# Designing a nanobody against a Nonomuraea SH3 domain-containing protein

The target is an SH3 domain-containing protein from Nonomuraea, or possibly one domain of it.

Target sequence: MKTFQTLAAAAVITAAAFAGAPAANAATTSELGCPRPRVANVDTGYVTMVGSFNLKAGPYAGGRCAVITRLAKGTVLYVHCWVLNSYRTPWAYARVKGTGTHGWMSVDNVRYGKNLNFLKCPGSEL

Starting nanobody, numbered sequentially along the chain: QVQLVESGGGLVQAGDSLRLSCAASGLTGSPPYMGWFRQAPGREREFVASIYRDGGITYGTDSVKGRFAISRDNAKNTMYLQMNSLKPEDTAVYYCAALGILSDGRSSMYWGQGTQVTVSS

Structure prediction before any mutation:
Amino acid sequence: MKTFQTLAAAAVITAAAFAGAPAANAATTSELGCPRPRVANVDTGYVTMVGSFNLKAGPYAGGRCAVITRLAKGTVLYVHCWVLNSYRTPWAYARVKGTGTHGWMSVDNVRYGKNLNFLKCPGSEL
Amino acid sequence: QVQLVESGGGLVQAGDSLRLSCAASGLTGSPPYMGWFRQAPGREREFVASIYRDGGITYGTDSVKGRFAISRDNAKNTMYLQMNSLKPEDTAVYYCAALGILSDGRSSMYWGQGTQVTVSS
Repeated sequence: MKTFQTLAAAAVITAAAFAGAPAANAATTSELGCPRPRVANVDTGYVTMVGSFNLKAGPYAGGRCAVITRLAKGTVLYVHCWVLNSYRTPWAYARVKGTGTHGWMSVDNVRYGKNLNFLKCPGSEL
Repeated sequence: QVQLVESGGGLVQAGDSLRLSCAASGLTGSPPYMGWFRQAPGREREFVASIYRDGGITYGTDSVKGRFAISRDNAKNTMYLQMNSLKPEDTAVYYCAALGILSDGRSSMYWGQGTQVTVSS
């Protein structure tokens, strides 16, 4: 019997496996495509958002790094450390005031407040 | 108006030394970061050395680390690059860069116009 009847039924099961896998793969691919320097909470200062911008999973603009959340103008961030990225642009790793949410923000998008010593992240290469 | 002004470049022989200076003006306080980058014709701008306000120093390659020494004078907002044992491969335009903070709290990376260093064999 050359019908491969056993066949098509098994292939249908494969399709169900794909339905479960895509979400996991998408999340994994997103994290792997975004360089993430090693960070530490070594600074004591804060910054304030000058407009509405995305908090990023890594120190790069655009689709290279996933958006964690959008921050409104006036949001306060407690800065942990900063880096220059490979495009020579400065980014801060920070925690959103009143939350446990951490992420990267371009320093172009913030106004510096008090007690910020501008200490580099341990993973900074420049 | 923020300005970074490089000086000390010139034409020298292989094995000679040069000292580059970068004076920063128009900033609030000492820059948290100052660095030297260089660009040879037809090549990408490459990192040479950096110095942080807290004294942290990074060099771009082992060859530079053994021959070049970066320093800064925070009172004058001036950075220096002592370049010893110069090689023809060191020929480039050398650029000063700084993370500058303005009195209103805004910040950016600022760049100088560059100074030419030419090392003849």

All structures and binding outcomes here are computed, and none is measured.

## Mutant 1: L99->S/S107->Y

In the binder's CDR3 loop, L99 rests against target W82, while S107 only grazes target V107 and D108. Judged against the starting sequence, which is the first working design, the pair confers greatly diminished predicted binding. The mutant finds no reliable placement on the target, and neither swap can be blamed separately.

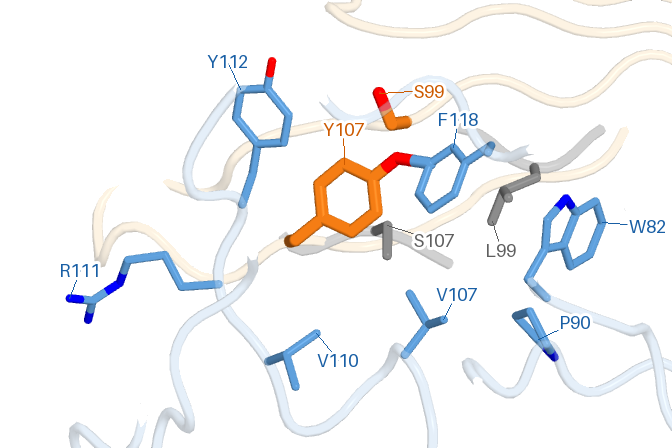
L99->S/S107->Y near target W82, V107 and Y112, with old side chains in gray, new ones in orange and target residues in blue. Dashes in these pictures mark polar contacts in a single prediction; the text counts only contacts that most of the models share.

## Mutant 2: L102->N

Binder L102, in CDR3, makes no lasting contact with the target. In the modelled complex, the mutant binds less favorably than the working design. Asparagine makes no lasting contact either, so the contacts do not explain the loss.

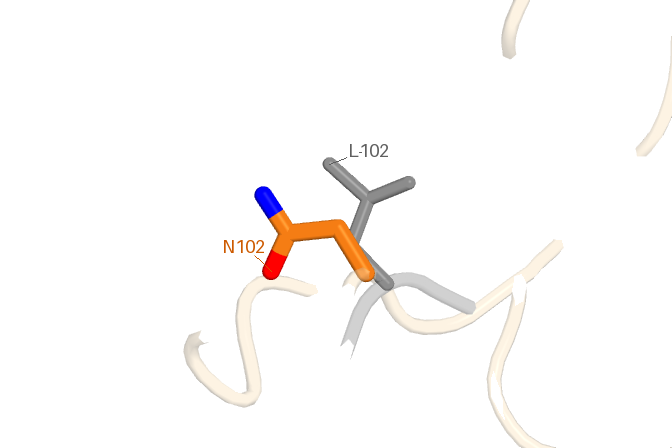
L102->N, with no target residue near enough to draw.

## Mutant 3: M109->Y

Binder M109, late in CDR3, lies against target L84 and P90. As a variant of the working design, M109->Y is predicted to be a much weaker binder. No dependable complex emerges. A rigid aromatic ring may not fit where the flexible methionine does.

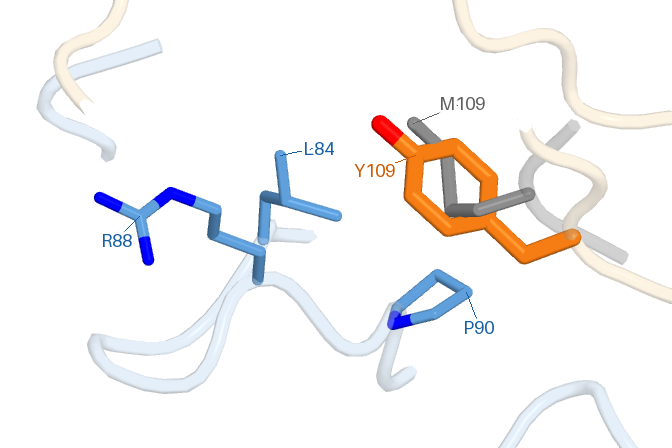
M109->Y beside target L84, R88 and P90.

## Mutant 4: L99->R

This swap puts a long, charged side chain in place of the binder leucine that meets target W82. The mutant's computed affinity declines sharply relative to the working design. Its placement is uncertain, but the cost of burying a charge at a hydrophobic contact is a plausible cause.

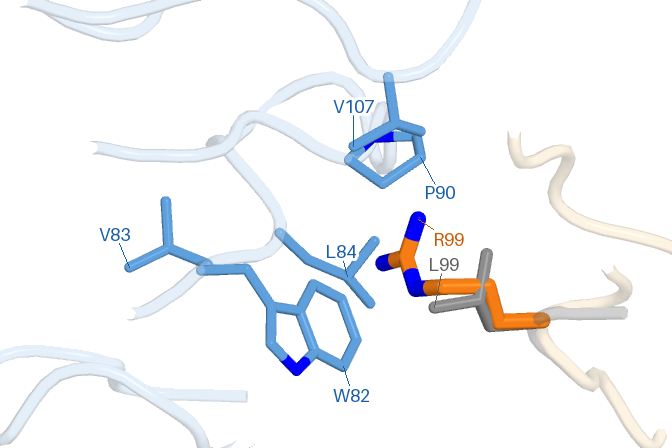
L99->R laid onto the earlier design's pose, near target W82, L84 and P90.

## Mutant 5: I101->L/R106->D

In CDR3, I101 touches target Y112 and F118, while R106 touches target V50 and hydrogen-bonds to the backbone of target D108. The predicted verdict on binding is much worse. With no trustworthy pose, the effects of reshaping one side chain and reversing the other's charge cannot be separated.

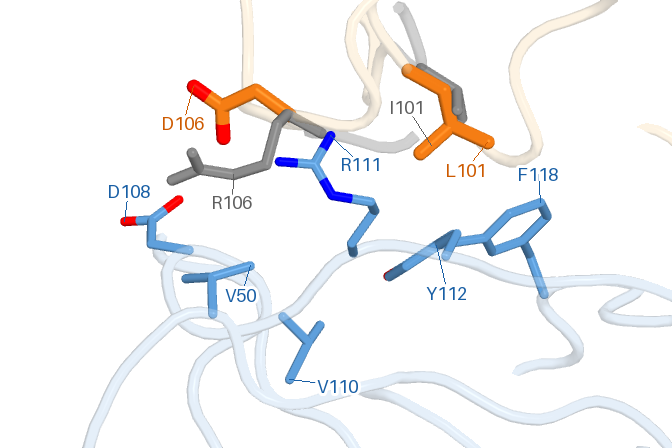
I101->L/R106->D laid onto the earlier design's pose, near target V50, D108, Y112 and F118.

## Mutant 6: S107->R

Arginine replaces the small binder serine that brushes target V107 and D108. The swap's predicted effect is to weaken binding severely. The model cannot place this mutant with confidence. Arginine may be too long or too polar for the site.

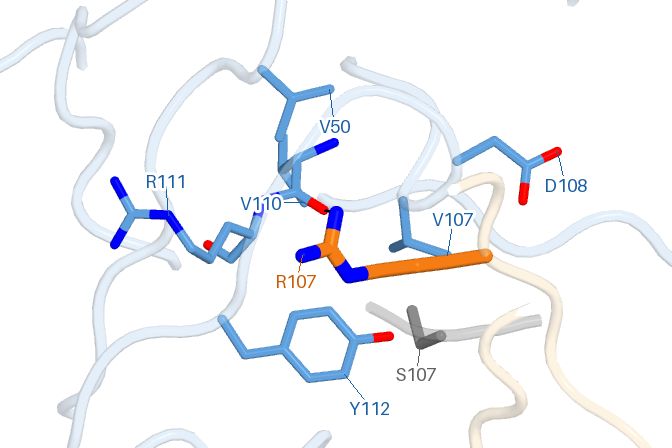
S107->R among target V107, D108, R111 and Y112.

## Mutant 7: S107->V

The same binder serine, at the fringe of target V107 and D108, becomes valine. Judged against the working design, S107->V confers improved predicted binding, and it is carried forward.

The new valine nestles against target V107, Y112 and F118. A compact, nonpolar side chain probably fills a hydrophobic hollow that serine leaves open. Limited room there would also fit the results with arginine and, less directly, tyrosine.

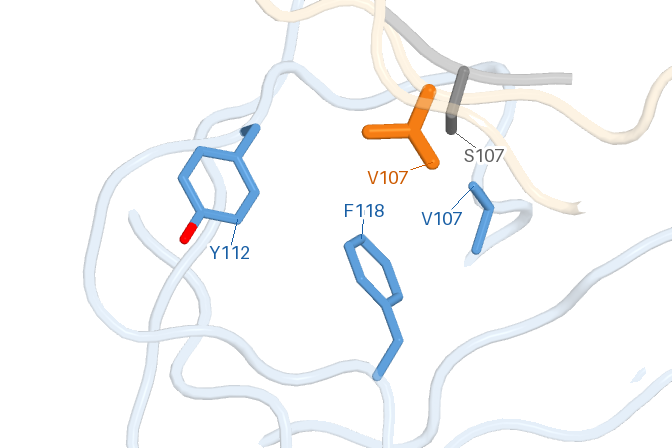
Binder S107->V beside target V107, Y112 and F118.

## Mutant 8: Y33->L/L99->S

In the new working design, Y33 of CDR1 contacts target W82 and L126, and binder L99 contacts target W82, P90 and F118. In simulation, the mutant binds far less favorably than the working design. It has no reliable pose. Both swaps shrink side chains around target W82, which may leave its ring poorly covered.

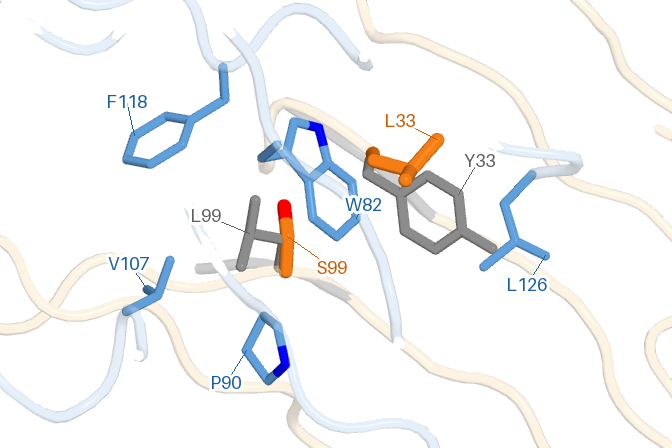
Y33->L/L99->S laid onto the earlier design's pose, near target W82, P90, F118 and L126.

## Mutant 9: V107->E

Binder V107 sits against target V107, Y112 and F118. With glutamate there, the nanobody is expected to be a far weaker binder than the working design. No convincing complex forms in the model. A carboxylate would probably give up water at this largely nonpolar site and gain little in return.

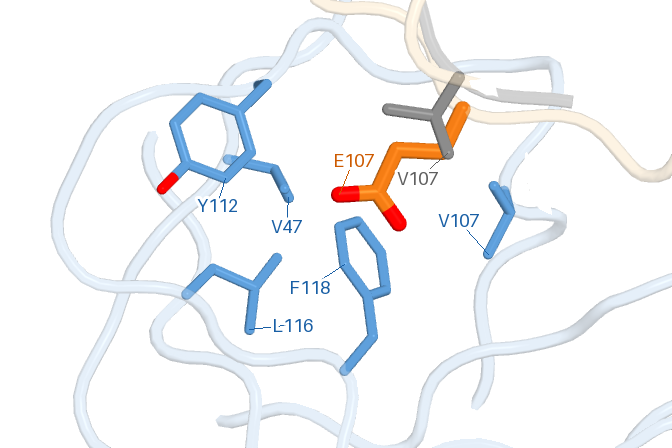
Binder V107->E laid onto the earlier design's pose, near target V107, Y112 and F118.

## Mutant 10: Y33->K/L99->V

Binder Y33 and L99 share target W82, with the tyrosine also reaching target L126 and the leucine target P90 and F118. Computed affinity falls steeply relative to the working design. The new contacts cannot be assigned reliably. Trading a ring for a charge, shortening the leucine, or both may spoil the packing.

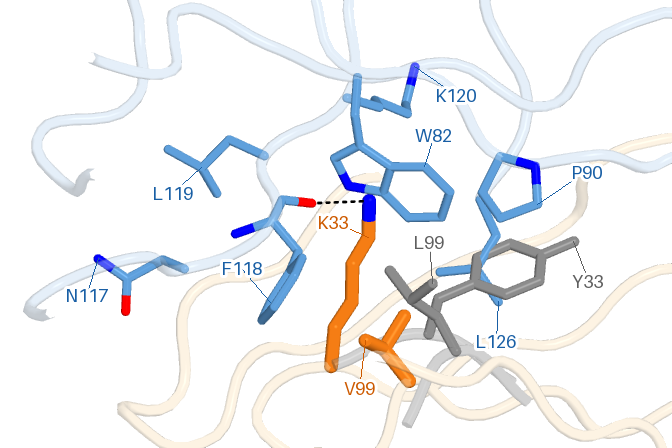
Y33->K/L99->V near target W82, P90, F118 and L126.

## Mutant 11: T58->D

In CDR2, T58 hydrogen-bonds to target K120 and leans on target L126. The modelled verdict is that binding worsens. Aspartate holds no steady contact, although it could in principle pair with the lysine. A complementary charge probably helps only when the geometry lets the groups meet.

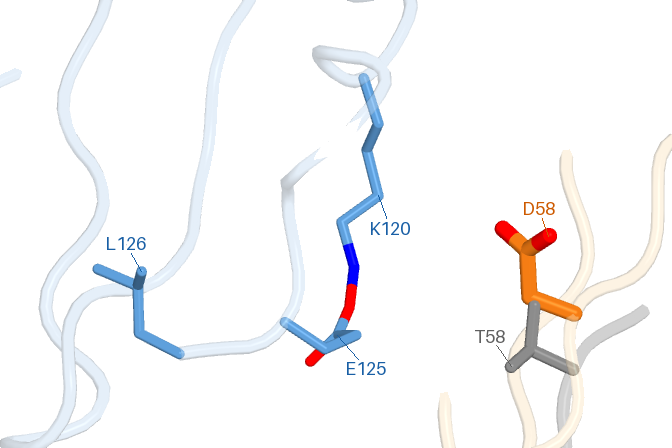
T58->D near target K120, E125 and L126.

## Mutant 12: I101->P/S108->R

In CDR3, I101 lies on target Y112 and F118, and S108 hydrogen-bonds to target D108. Together the swaps are predicted to weaken binding.

Proline loses the aromatic contacts, arginine only skims target D108, and binder T58 parts from target L126. Either the lost packing or the lost hydrogen bond could account for the decline.

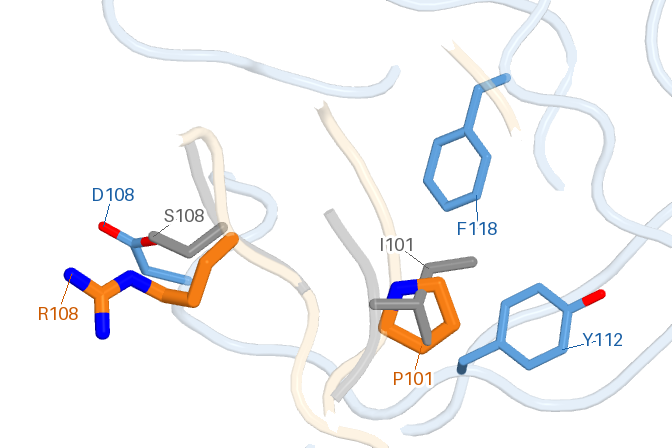
I101->P/S108->R near target D108, Y112 and F118.

## Mutant 13: L102->G

This swap removes the side chain of binder L102, which has no steady partner on the target. Compared with the working design, it confers improved predicted binding and is kept.

Glycine has no steady partner either, but the pose shifts. Binder Y33 gains target L84, binder F47 gains target R88, and binder R53 hydrogen-bonds to the backbone of target N117. Binder Y33, F47 and T58 all let go of target L126. Glycine may allow CDR3 a backbone shape that is less accessible to leucine or asparagine.

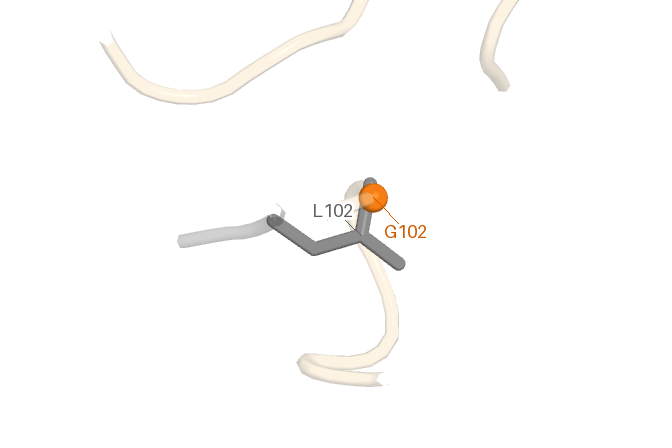
L102->G, with the old binder laid onto the new pose and no target residue near enough to draw.

## Mutant 14: R106->D

Binder R106 touches target V50 and the similarly charged target R111, and hydrogen-bonds to the backbone of target D108. In the simulated complex, the mutant binds much less favorably than the working design.

Aspartate does form a salt bridge with target R111, but a backbone hydrogen bond between binder V107 and target V110 disappears. The new charge pair may come at the price of distorting a more valuable main-chain pairing.

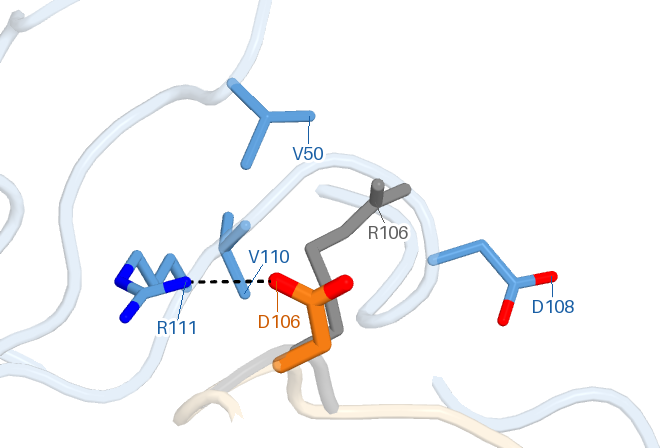
R106->D among target V50, D108, V110 and R111.

## Mutant 15: D54->G/S108->L

D54 of CDR2 forms a salt bridge with target K120, and binder S108 hydrogen-bonds to target D108. This mutant is predicted to be a much weaker binder than the working design.

Glycine keeps no steady contact, leucine scarcely reaches target D108, and binder V107 again loses its backbone bond to target V110. These polar losses probably add up, though each swap's share is unknown.

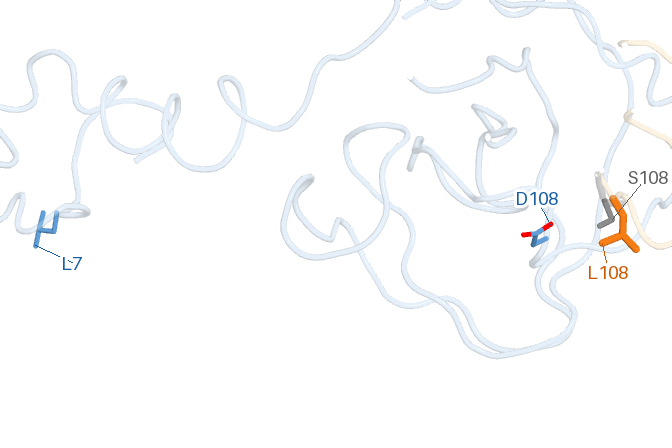
S108->L near target L7 and D108.

## Mutant 16: S50->D/G105->D

S50 of CDR2 lightly touches target R88, while G105 of CDR3 shares a backbone hydrogen bond with target Y112. Computed affinity improves over the working design, and both swaps are carried forward.

Binder D50 forms a salt bridge with target R88. Binder D105 keeps the backbone bond and adds packing against target R111 and Y112. Acidic side chains plausibly suit these arginine-bearing patches, but neither swap is tested alone.

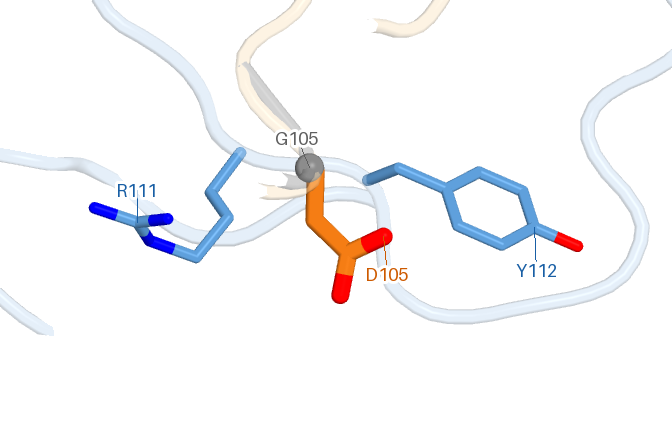
G105->D beside target R111 and Y112.

## Mutant 17: P32->L

In CDR1, P32 rests on target F118. The verdict from prediction is that binding worsens.

Leucine reaches both target Y112 and F118, but the pose moves. Binder F37 and F47 lose their packing against target R88, and binder F37 replaces Y33 against target L84. Binder R45 gains a backbone hydrogen bond to target R88, and binder D50 a salt bridge with target K120. The larger side chain seems to buy local contact at the expense of overall fit.

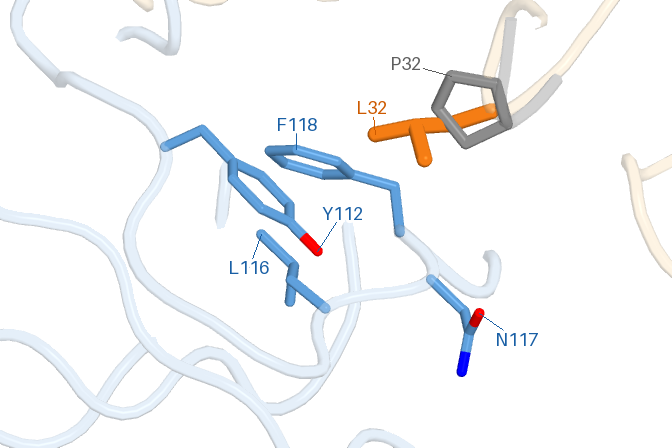
P32->L, with the old binder laid onto the new pose, near target Y112, L116, N117 and F118.

## Mutant 18: R106->L

Leucine replaces the binder arginine that contacts target V50, R111 and the backbone of D108. The predicted effect is to leave binding about as it is, and the working design is retained.

Leucine only brushes target V50, V110 and R111. Relief of repulsion from target R111 may offset the lost contacts. Arginine thus appears dispensable, which suggests that the trouble in mutant 14 lies with aspartate itself.

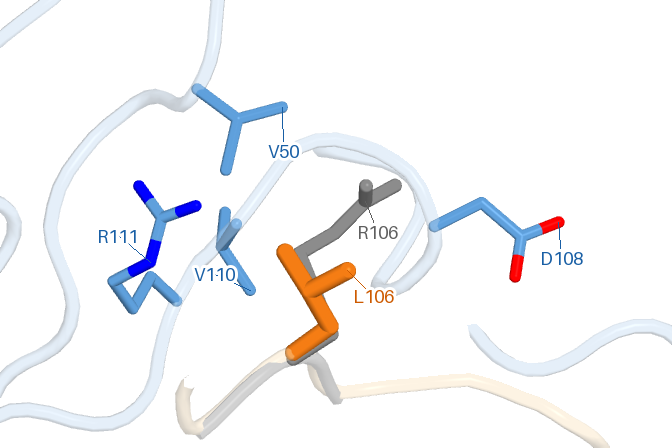
R106->L among target V50, D108, V110 and R111.

## What the target wants from a binder

The best design overall is mutant 16, which carries S50->D/L102->G/G105->D/S107->V. It is predicted to bind far better than the starting nanobody, and its interface is modelled with confidence.

Final sequence: QVQLVESGGGLVQAGDSLRLSCAASGLTGSPPYMGWFRQAPGREREFVADIYRDGGITYGTDSVKGRFAISRDNAKNTMYLQMNSLKPEDTAVYYCAALGIGSDDRVSMYWGQGTQVTVSS

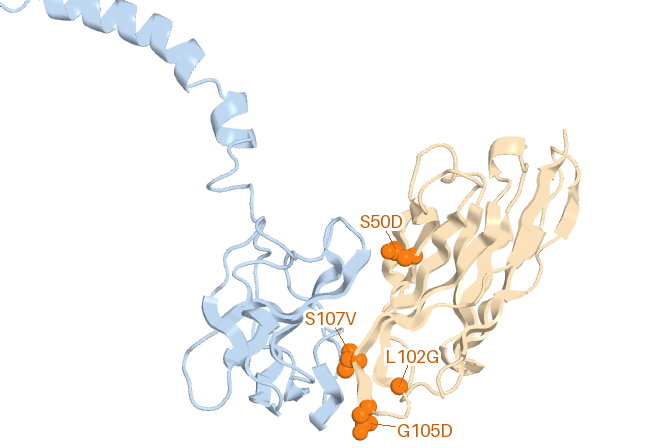
The whole final complex, with the target in pale blue, the binder in pale orange and side chains that differ from the start as orange spheres.

The predictions favor a closely fitted hydrophobic center. Binder Y33, Y52 and L99 surround target W82, while binder P32, I101 and V107 gather on the patch formed by target Y112 and F118. Binder M109 covers target P90. The clearest preferences are for compact valine at binder position 107, leucine over arginine at 99, and methionine over tyrosine at 109.

Around this center, they favor well-placed polar contacts. The backbones of binder D105 and V107 pair with target Y112 and V110, and binder S108 hydrogen-bonds to target D108. Acidic binder D50 and D54 meet target R88 and K120. Glycine is favored at binder position 102, probably for its effect on loop shape, and position 106 accepts arginine or leucine.

The predictions disfavor charge at binder positions 99 and 107, larger side chains at 32 and 109, and aspartate at 58 or 106, even with a positive target residue nearby. A new contact appears worthwhile only when it does not cost more elsewhere in the interface.